# Side-chain edits to a minibinder against Hoeflea flavin reductase

An aspartate stands out among the valines and leucines on the strands of the target, flavin reductase from Hoeflea. A 64-residue minibinder was modelled with its two helices across this surface. All structures and binding outcomes here were computed, and no affinity was measured.

Target sequence: MDNVLTNRAETVSTEAYLAGMRAIVQPVGLVTAACGGERDGVTAVTVCSATMEPPTLLVSIKQDSAVAQIITRCEAFGVSFLADTQARMARRFSDGGAEGEMLFAEGKWLIAATGAPLLDGAVSAFDCRLVDVVTCGGHSLFLGRVVSMISNEGEGLLYGDGYFRRLASKD

Starting binder: NREYPAEFLAQLFQIAMQIARDNREKKKKNGDDDDDEKEFEKIFEALFRIFRRVEEMVEEYEKQ

This is the structural model for those sequences.
Amino acid sequence: MDNVLTNRAETVSTEAYLAGMRAIVQPVGLVTAACGGERDGVTAVTVCSATMEPPTLLVSIKQDSAVAQIITRCEAFGVSFLADTQARMARRFSDGGAEGEMLFAEGKWLIAATGAPLLDGAVSAFDCRLVDVVTCGGHSLFLGRVVSMISNEGEGLLYGDGYFRRLASKD
Amino acid sequence: NREYPAEFLAQLFQIAMQIARDNREKKKKNGDDDDDEKEFEKIFEALFRIFRRVEEMVEEYEKQ
């Protein structure tokens, strides 16, 4: 215990560093996919913009998840960045006991141009065609070109230090 | 094609760190602690492939 923390003269322990990085606040999204009457999704904080020209997103999802397998089959996915009022949906899609079609029994879902489900009321939701997938470390990194989107007014849901969080004020 | 904004690179680095953290916890569980250098090489190779793919997309877009 102390050896991990007392290596401070030159560096810090890996566990202390990773715990500190966990406190960094990130936007919360749902990564969703639909194919052949099957739907699934997962809560993710590992979504980023790859380029604006053309509009392109990168998502990282565990390779063995059902949603990752659906994305690979149908080559399309949705990303719904949740509003700060939608923490219940974030919990439902992360570890709420529901899976597959049952995940979609709550919420109002729109069918996007690719067939991907997008959550109504999200701050923004992006409909993506898969451009490429790269696997590493048990994760699939999906690169998707945005072909349609929805946006709504509102504040985004955030995640940090093991908790869903919201912004306190705009100023 | 030369537009790799710092934000994208920083977020890719965060994704790489998340993958490394998940794999470190898995190694502790399984007792498989060999060859961290090889694992990091695979992560960096994946990031490089993503950079190249994004560069191709930008080039295709600019031709239109």

A script generated each candidate from the best design so far, called the reference. Edited residues belong to the binder, and the residues they contact belong to the target.

## Glutamate in place of Tyr4, tyrosine in place of Arg24, glutamate in place of Lys42

Tyr4 had no stable contact, while Arg24 grazed target Glu15 and Lys42 grazed Cys136. The candidate was predicted to bind better and became the reference. Glu4 lay against Thr51 and Met52, hydrogen-bonding to the threonine and the methionine's backbone. Tyr24 met Leu18, and Glu42 remained peripheral. The polar anchor and the aromatic contact may both have helped.

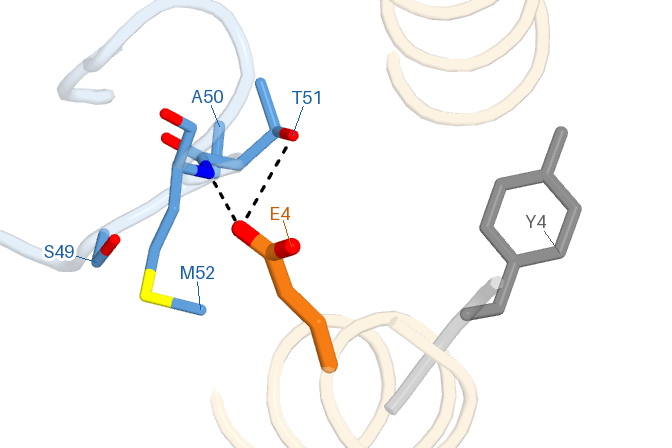
Glutamate in place of Tyr4 beside target Thr51 and Met52, with the old binder overlaid on the new pose (old side chain gray, new orange, target blue). Each close-up shows one of several predicted models, with close polar atoms joined by dashes; the discussion ignores those that don't recur across predictions.

## Glycine in place of Glu4, leucine in place of Val54

Glu4 held those hydrogen bonds, and Val54, in helix 2, rested on target Ala50, Thr51 and Leu143. Predicted affinity fell sharply. Gly4 made no lasting contact, Leu54 lost Thr51, and binder Phe8 left Leu58. The missing anchor, the bulkier leucine or both may have unsettled the fit.

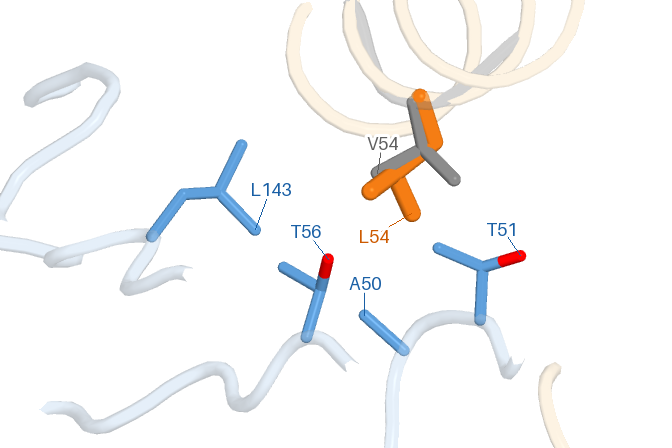
Leucine in place of Val54, with target Ala50, Thr51 and Leu143.

## Isoleucine in place of Glu4, tryptophan in place of Gln14, arginine in place of Tyr61

Glu4 bonded to target Thr51 and Met52, Gln14 brushed Gln26, and Tyr61 covered Glu53 and Pro54. This candidate underperformed in silico and was dropped. Trp14 reached Met21, Ile24 and Gln26 and hydrogen-bonded to the Val45 backbone, while Arg61 kept the tyrosine's partners. Ile4 disengaged, so the lost anchor may have outweighed the tryptophan's contacts.

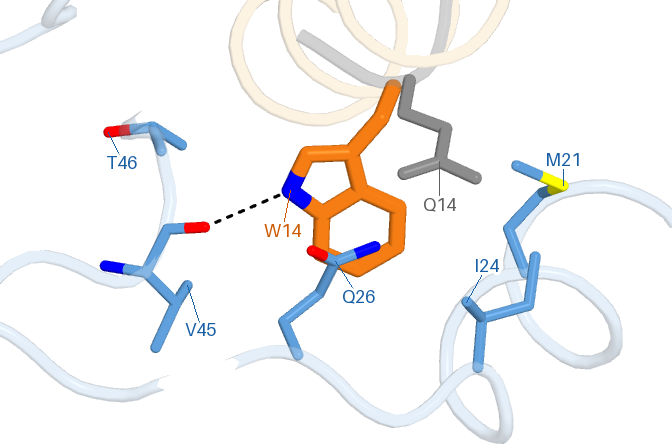
Tryptophan in place of Gln14, with target Met21, Ile24, Gln26 and Val45.

## Histidine in place of Met17, alanine in place of Tyr61

Met17, in helix 1, touched target Tyr17 and Met21, and Tyr61 touched Glu53 and Pro54. The pair ranked lower and was discarded. His17 exchanged Tyr17 for Leu18, and Ala61 retained only Glu53. Uncovering the proline probably cost hydrophobic contact, although the more polar histidine could also have contributed.

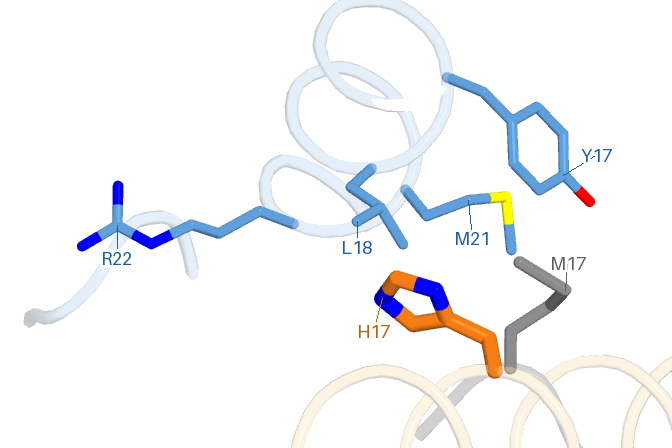
Histidine in place of Met17, with target Tyr17, Leu18 and Met21.

## Asparagine in place of Gln11 and of Gln18

In helix 1, Gln11 met target Cys48 and Gln18 met Thr46. Predicted affinity was essentially unchanged, and the reference stood. Both shorter amides kept their partners, suggesting that glutamine's extra length mattered little.

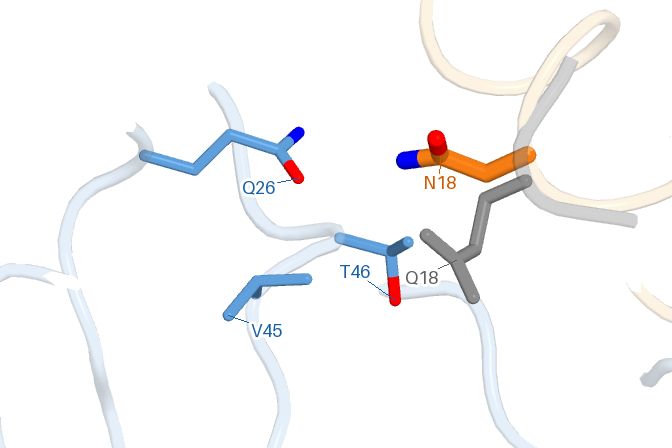
Asparagine in place of Gln18, with target Gln26, Val45 and Thr46.

## Alanine in place of Ile19, valine in place of Ala46, asparagine in place of Ile50

Ile19 contacted target Gly137 and His139, Ala46 contacted Cys136, and Ile50 sat among Leu58, Val134, Leu141 and Leu143. The candidate was far inferior by the score and was rejected. No reliable pose emerged. An amide in that hydrophobic cluster would shed water with little compensation, a plausible cause that could not be separated from the other edits.

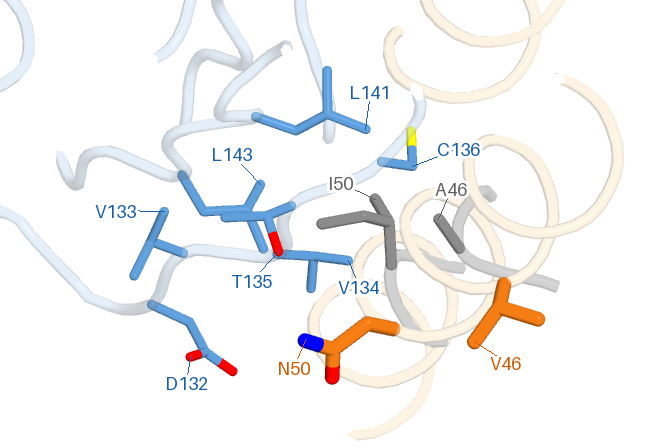
Asparagine in place of Ile50 and valine in place of Ala46, overlaid on the earlier pose near target Val134, Cys136, Leu141 and Leu143.

## Glutamine in place of Phe8, alanine in place of Gln11, arginine in place of Glu25

Phe8 spanned target Cys48, Ala50 and Leu58, Gln11 adjoined Cys48, and Glu25 had no regular partner. Predicted binding was much worse, so none was kept. Gln8 only skimmed Ala50 and Thr51, and binder Glu4 lost its hydrogen bonds. Ala11 still reached Cys48 and Arg25 stayed free, making the missing ring the likeliest cause.

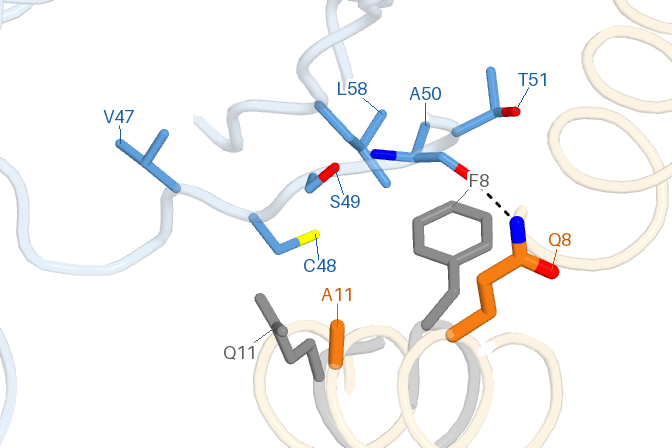
Glutamine in place of Phe8 and alanine in place of Gln11, with target Cys48, Ala50 and Leu58.

## Isoleucine in place of Leu47 and of Met57

In helix 2, Leu47 lightly touched target Leu141, and Met57 lay on Pro54, Thr56 and Val131. The candidate outperformed the reference in silico and replaced it. Ile47 remained marginal, Ile57 kept Pro54 and Val131 but not Thr56, and binder Ile19 and Ile43 gained Cys136. The less flexible isoleucines may have seated the helix better, but the contacts gave no clear explanation.

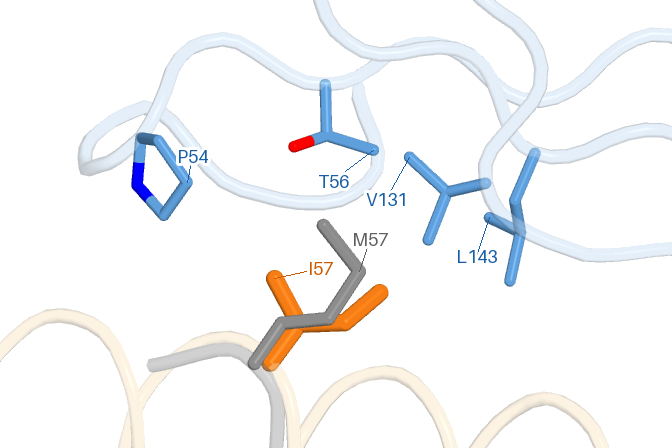
Isoleucine in place of Met57, with target Pro54, Thr56 and Val131.

## Leucine in place of Ile19 and of Ile57, arginine in place of Tyr61

Ile19 touched target Cys136, Gly137 and His139, Ile57 touched Pro54 and Val131, and Tyr61 touched Glu53 and Pro54. Predicted affinity fell, and the reference was retained. Leu57 kept its partners, and Arg61 formed a salt bridge with Glu53 but approached the like-charged Arg145. Leu19 lost Gly137, as did the hydrogen bond from binder Asn23. Repulsion or looser contact with that loop may have outweighed the bridge.

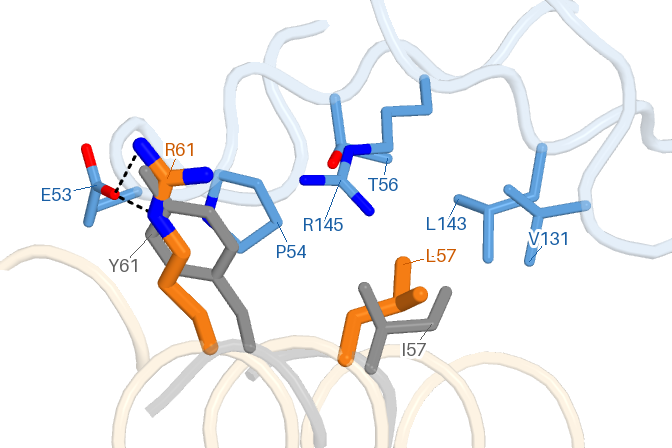
Leucine in place of Ile57 and arginine in place of Tyr61, with target Glu53, Pro54, Val131 and Arg145.

## Methionine in place of Gln18 and of Asp36, glycine in place of Ala46

Gln18 rested on target Thr46, Asp36 had no consistent contact, and Ala46 met Cys136. The candidate ranked higher, and all three edits were carried forward. Met18 reached Val45 as well as Thr46, Met36 stayed unengaged, and Gly46 grazed Val134 and Cys136. A nonpolar side chain against the valine was a plausible, though not isolated, source of the gain.

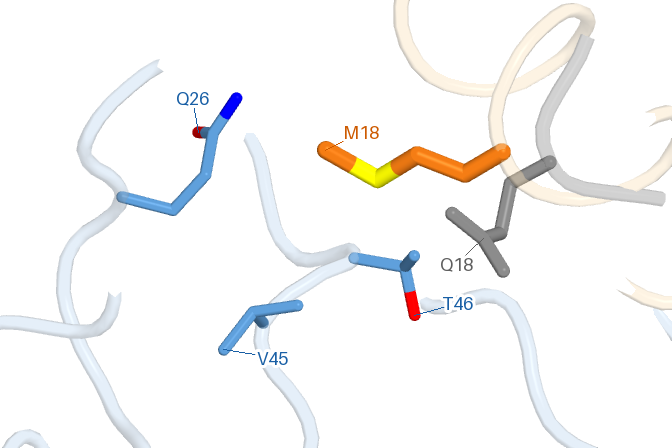
Methionine in place of Gln18, with target Val45 and Thr46.

## Alanine in place of Leu12, histidine in place of Arg53, methionine in place of Ile57

Leu12 brushed target Leu58, Arg53 touched Leu143 and formed a salt bridge with Asp132, and Ile57 met Pro54 and Val131. The candidate was predicted to bind worse and was set aside. Ala12 grazed Cys48, Met57 regained Thr56, and His53 added Val131 but offered Asp132 a hydrogen bond instead of the bridge. Histidine is mostly uncharged, which probably weakened that pairing.

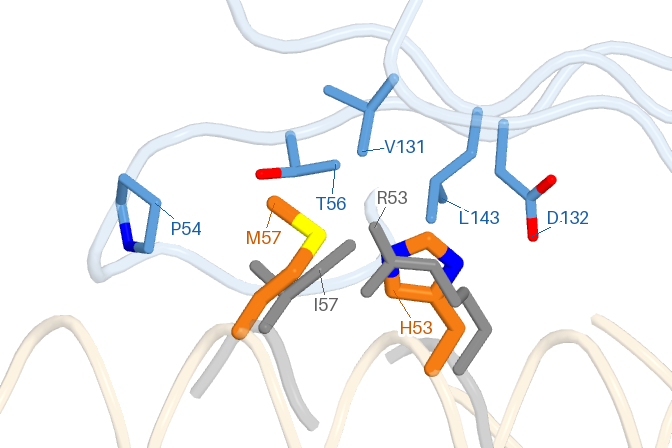
Histidine in place of Arg53 and methionine in place of Ile57, with target Pro54, Val131 and Asp132.

## Leucine in place of Glu39, valine in place of Phe51

In helix 2, Glu39 skimmed target Gly137 and Phe51 made no persistent contact. The ranking hardly moved, and neither edit was adopted. The replacements were equally detached, consistent with positions outside the main interface.

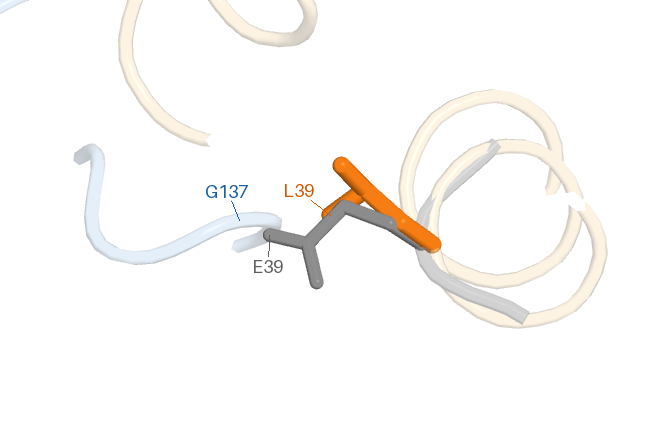
Leucine in place of Glu39, with target Gly137.

## Methionine in place of Glu39, phenylalanine in place of Arg53

Glu39 lay at the fringe by target Gly137, whereas Arg53 engaged Asp132 and Leu143. Predicted affinity dropped steeply, leaving the reference unchanged. The complex could not be modelled with confidence. Because position 39 had tolerated leucine, the likelier cause was phenylalanine, which cannot pair with the aspartate's charge.

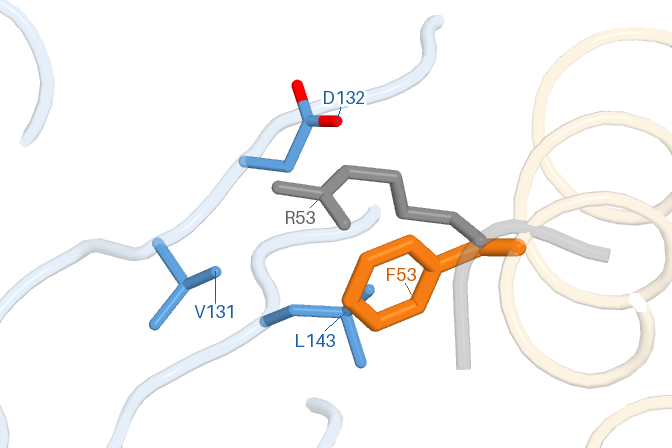
Phenylalanine in place of Arg53, overlaid on the earlier pose near target Val131, Asp132 and Leu143.

## Glycine in place of Gln11, methionine in place of Gly31, histidine in place of Arg53

Gln11 contacted target Cys48, Gly31 lay free in the binder's loop, and Arg53 paired with Asp132. The candidate underperformed badly in silico and was not kept. Gly11 scarcely reached Cys48, Met31 found no partner, and His53 hydrogen-bonded to Asp132 but lost Leu143. Binder Lys28 also lost its salt bridge with Glu15. Putting glycine into a helix and removing it from a loop may have compounded the loss of arginine.

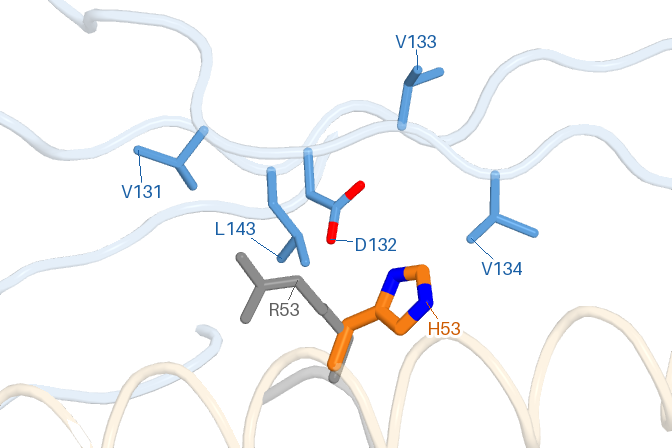
Histidine in place of Arg53, with target Asp132 and Leu143.

## Methionine in place of Phe8, glutamine in place of Ala20, phenylalanine in place of Arg49

Phe8 covered target Cys48, Ala50 and Leu58, Ala20 had no steady partner, and Arg49 leaned on Val134. This combination ranked far lower and was abandoned. With no trustworthy pose, contacts could not explain the result. Flexible methionine may have been a poor substitute for the flat ring, but either other edit could have interfered.

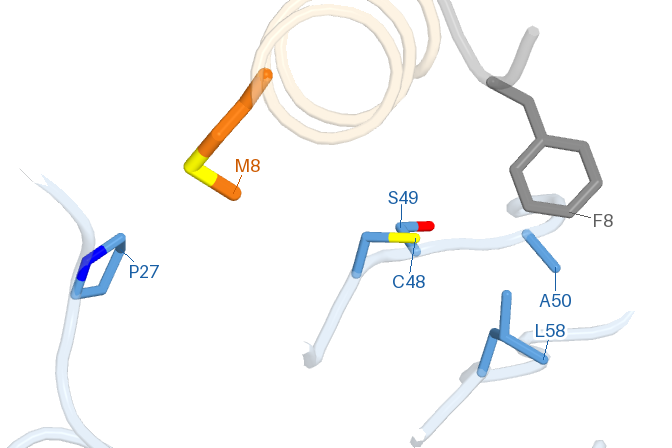
Methionine in place of Phe8, overlaid on the earlier pose near target Cys48, Ala50 and Leu58.

## Glutamine in place of Phe8, glycine in place of Gln11, glutamate in place of Tyr61

Phe8 and Gln11 shared target Cys48, with the ring extending to Ala50 and Leu58, while Tyr61 met Glu53 and Pro54. The candidate was inferior by the score, and the reference remained. Gln8 hydrogen-bonded to the Ala50 backbone, Gly11 hardly met Cys48, and binder Glu4 lost its bond to Thr51. Glu61 kept both partners but brought negative charge beside Glu53. Lost nonpolar contact and repulsion probably both counted.

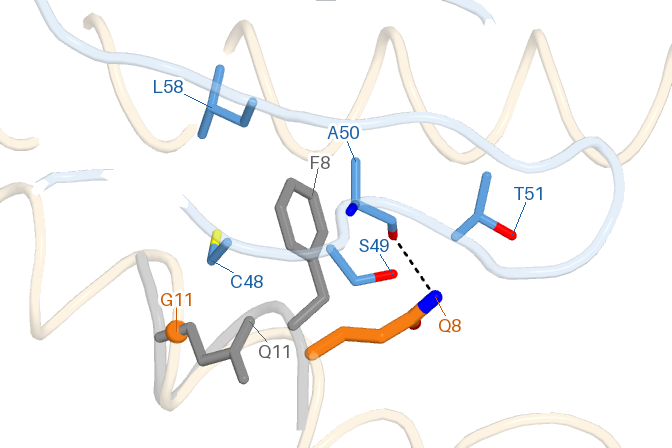
Glutamine in place of Phe8 and glycine in place of Gln11, with target Cys48, Ala50 and Leu58.

## Leucine in place of Arg21, glutamate in place of Lys26

In helix 1, Arg21 touched target Leu18 and the like-charged Arg22, and Lys26 lay near Lys62. Predicted affinity stayed about level, so the reference was kept. Leu21 retained both contacts, and salt bridges formed from Glu26 to Lys62 and from binder Glu25 to Arg22. Water may have screened these charges enough to make the improved pairing unimportant.

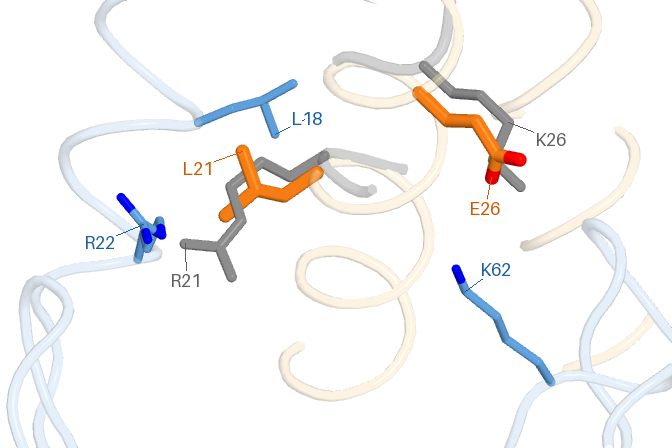
Leucine in place of Arg21 and glutamate in place of Lys26, with target Leu18, Arg22 and Lys62.

## The resulting design and what the target favors

The best design was the candidate that introduced Met18, Met36 and Gly46, having inherited Glu4, Tyr24, Glu42, Ile47 and Ile57. It was predicted to bind far better than the starting binder, with a confidently modelled interface.

Final binder: NREEPAEFLAQLFQIAMMIARDNYEKKKKNGDDDDMEKEFEEIFEGIFRIFRRVEEIVEEYEKQ

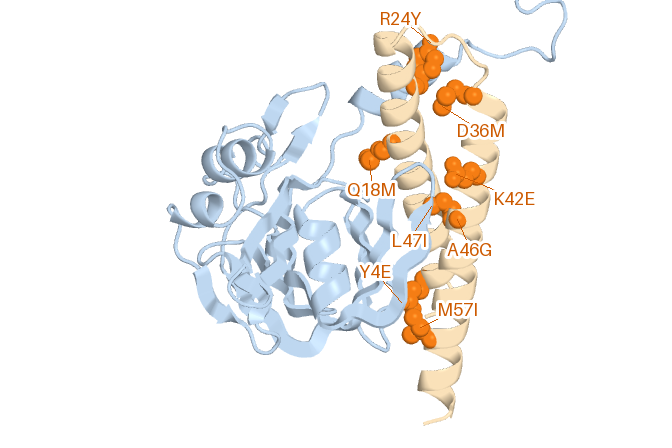
The whole final complex, with the target pale blue, the binder pale orange and side chains that differ from the start as orange spheres.

Because edits always came in groups, individual preferences remain inferences. The predictions favored a hydrophobic center, with an aromatic ring at binder position 8 over target Cys48, Ala50 and Leu58. Branched nonpolar residues suited binder positions 50, 54 and 57, along the surface running from target Val134 and Leu143 to Pro54. Around this center, the preferred binder had Ile19 by target Gly137, Met18 by Val45, Tyr24 by Leu18 and Tyr61 over Pro54.

The favored polar anchors were binder Glu4, hydrogen-bonded to target Thr51 and the Met52 backbone, and binder Arg53, paired with Asp132. The predictions argued against removing either anchor, placing polar residues at binder positions 8 or 50, or giving up the rings at 8 and 61. Added contacts or salt bridges elsewhere did not by themselves ensure better predicted binding.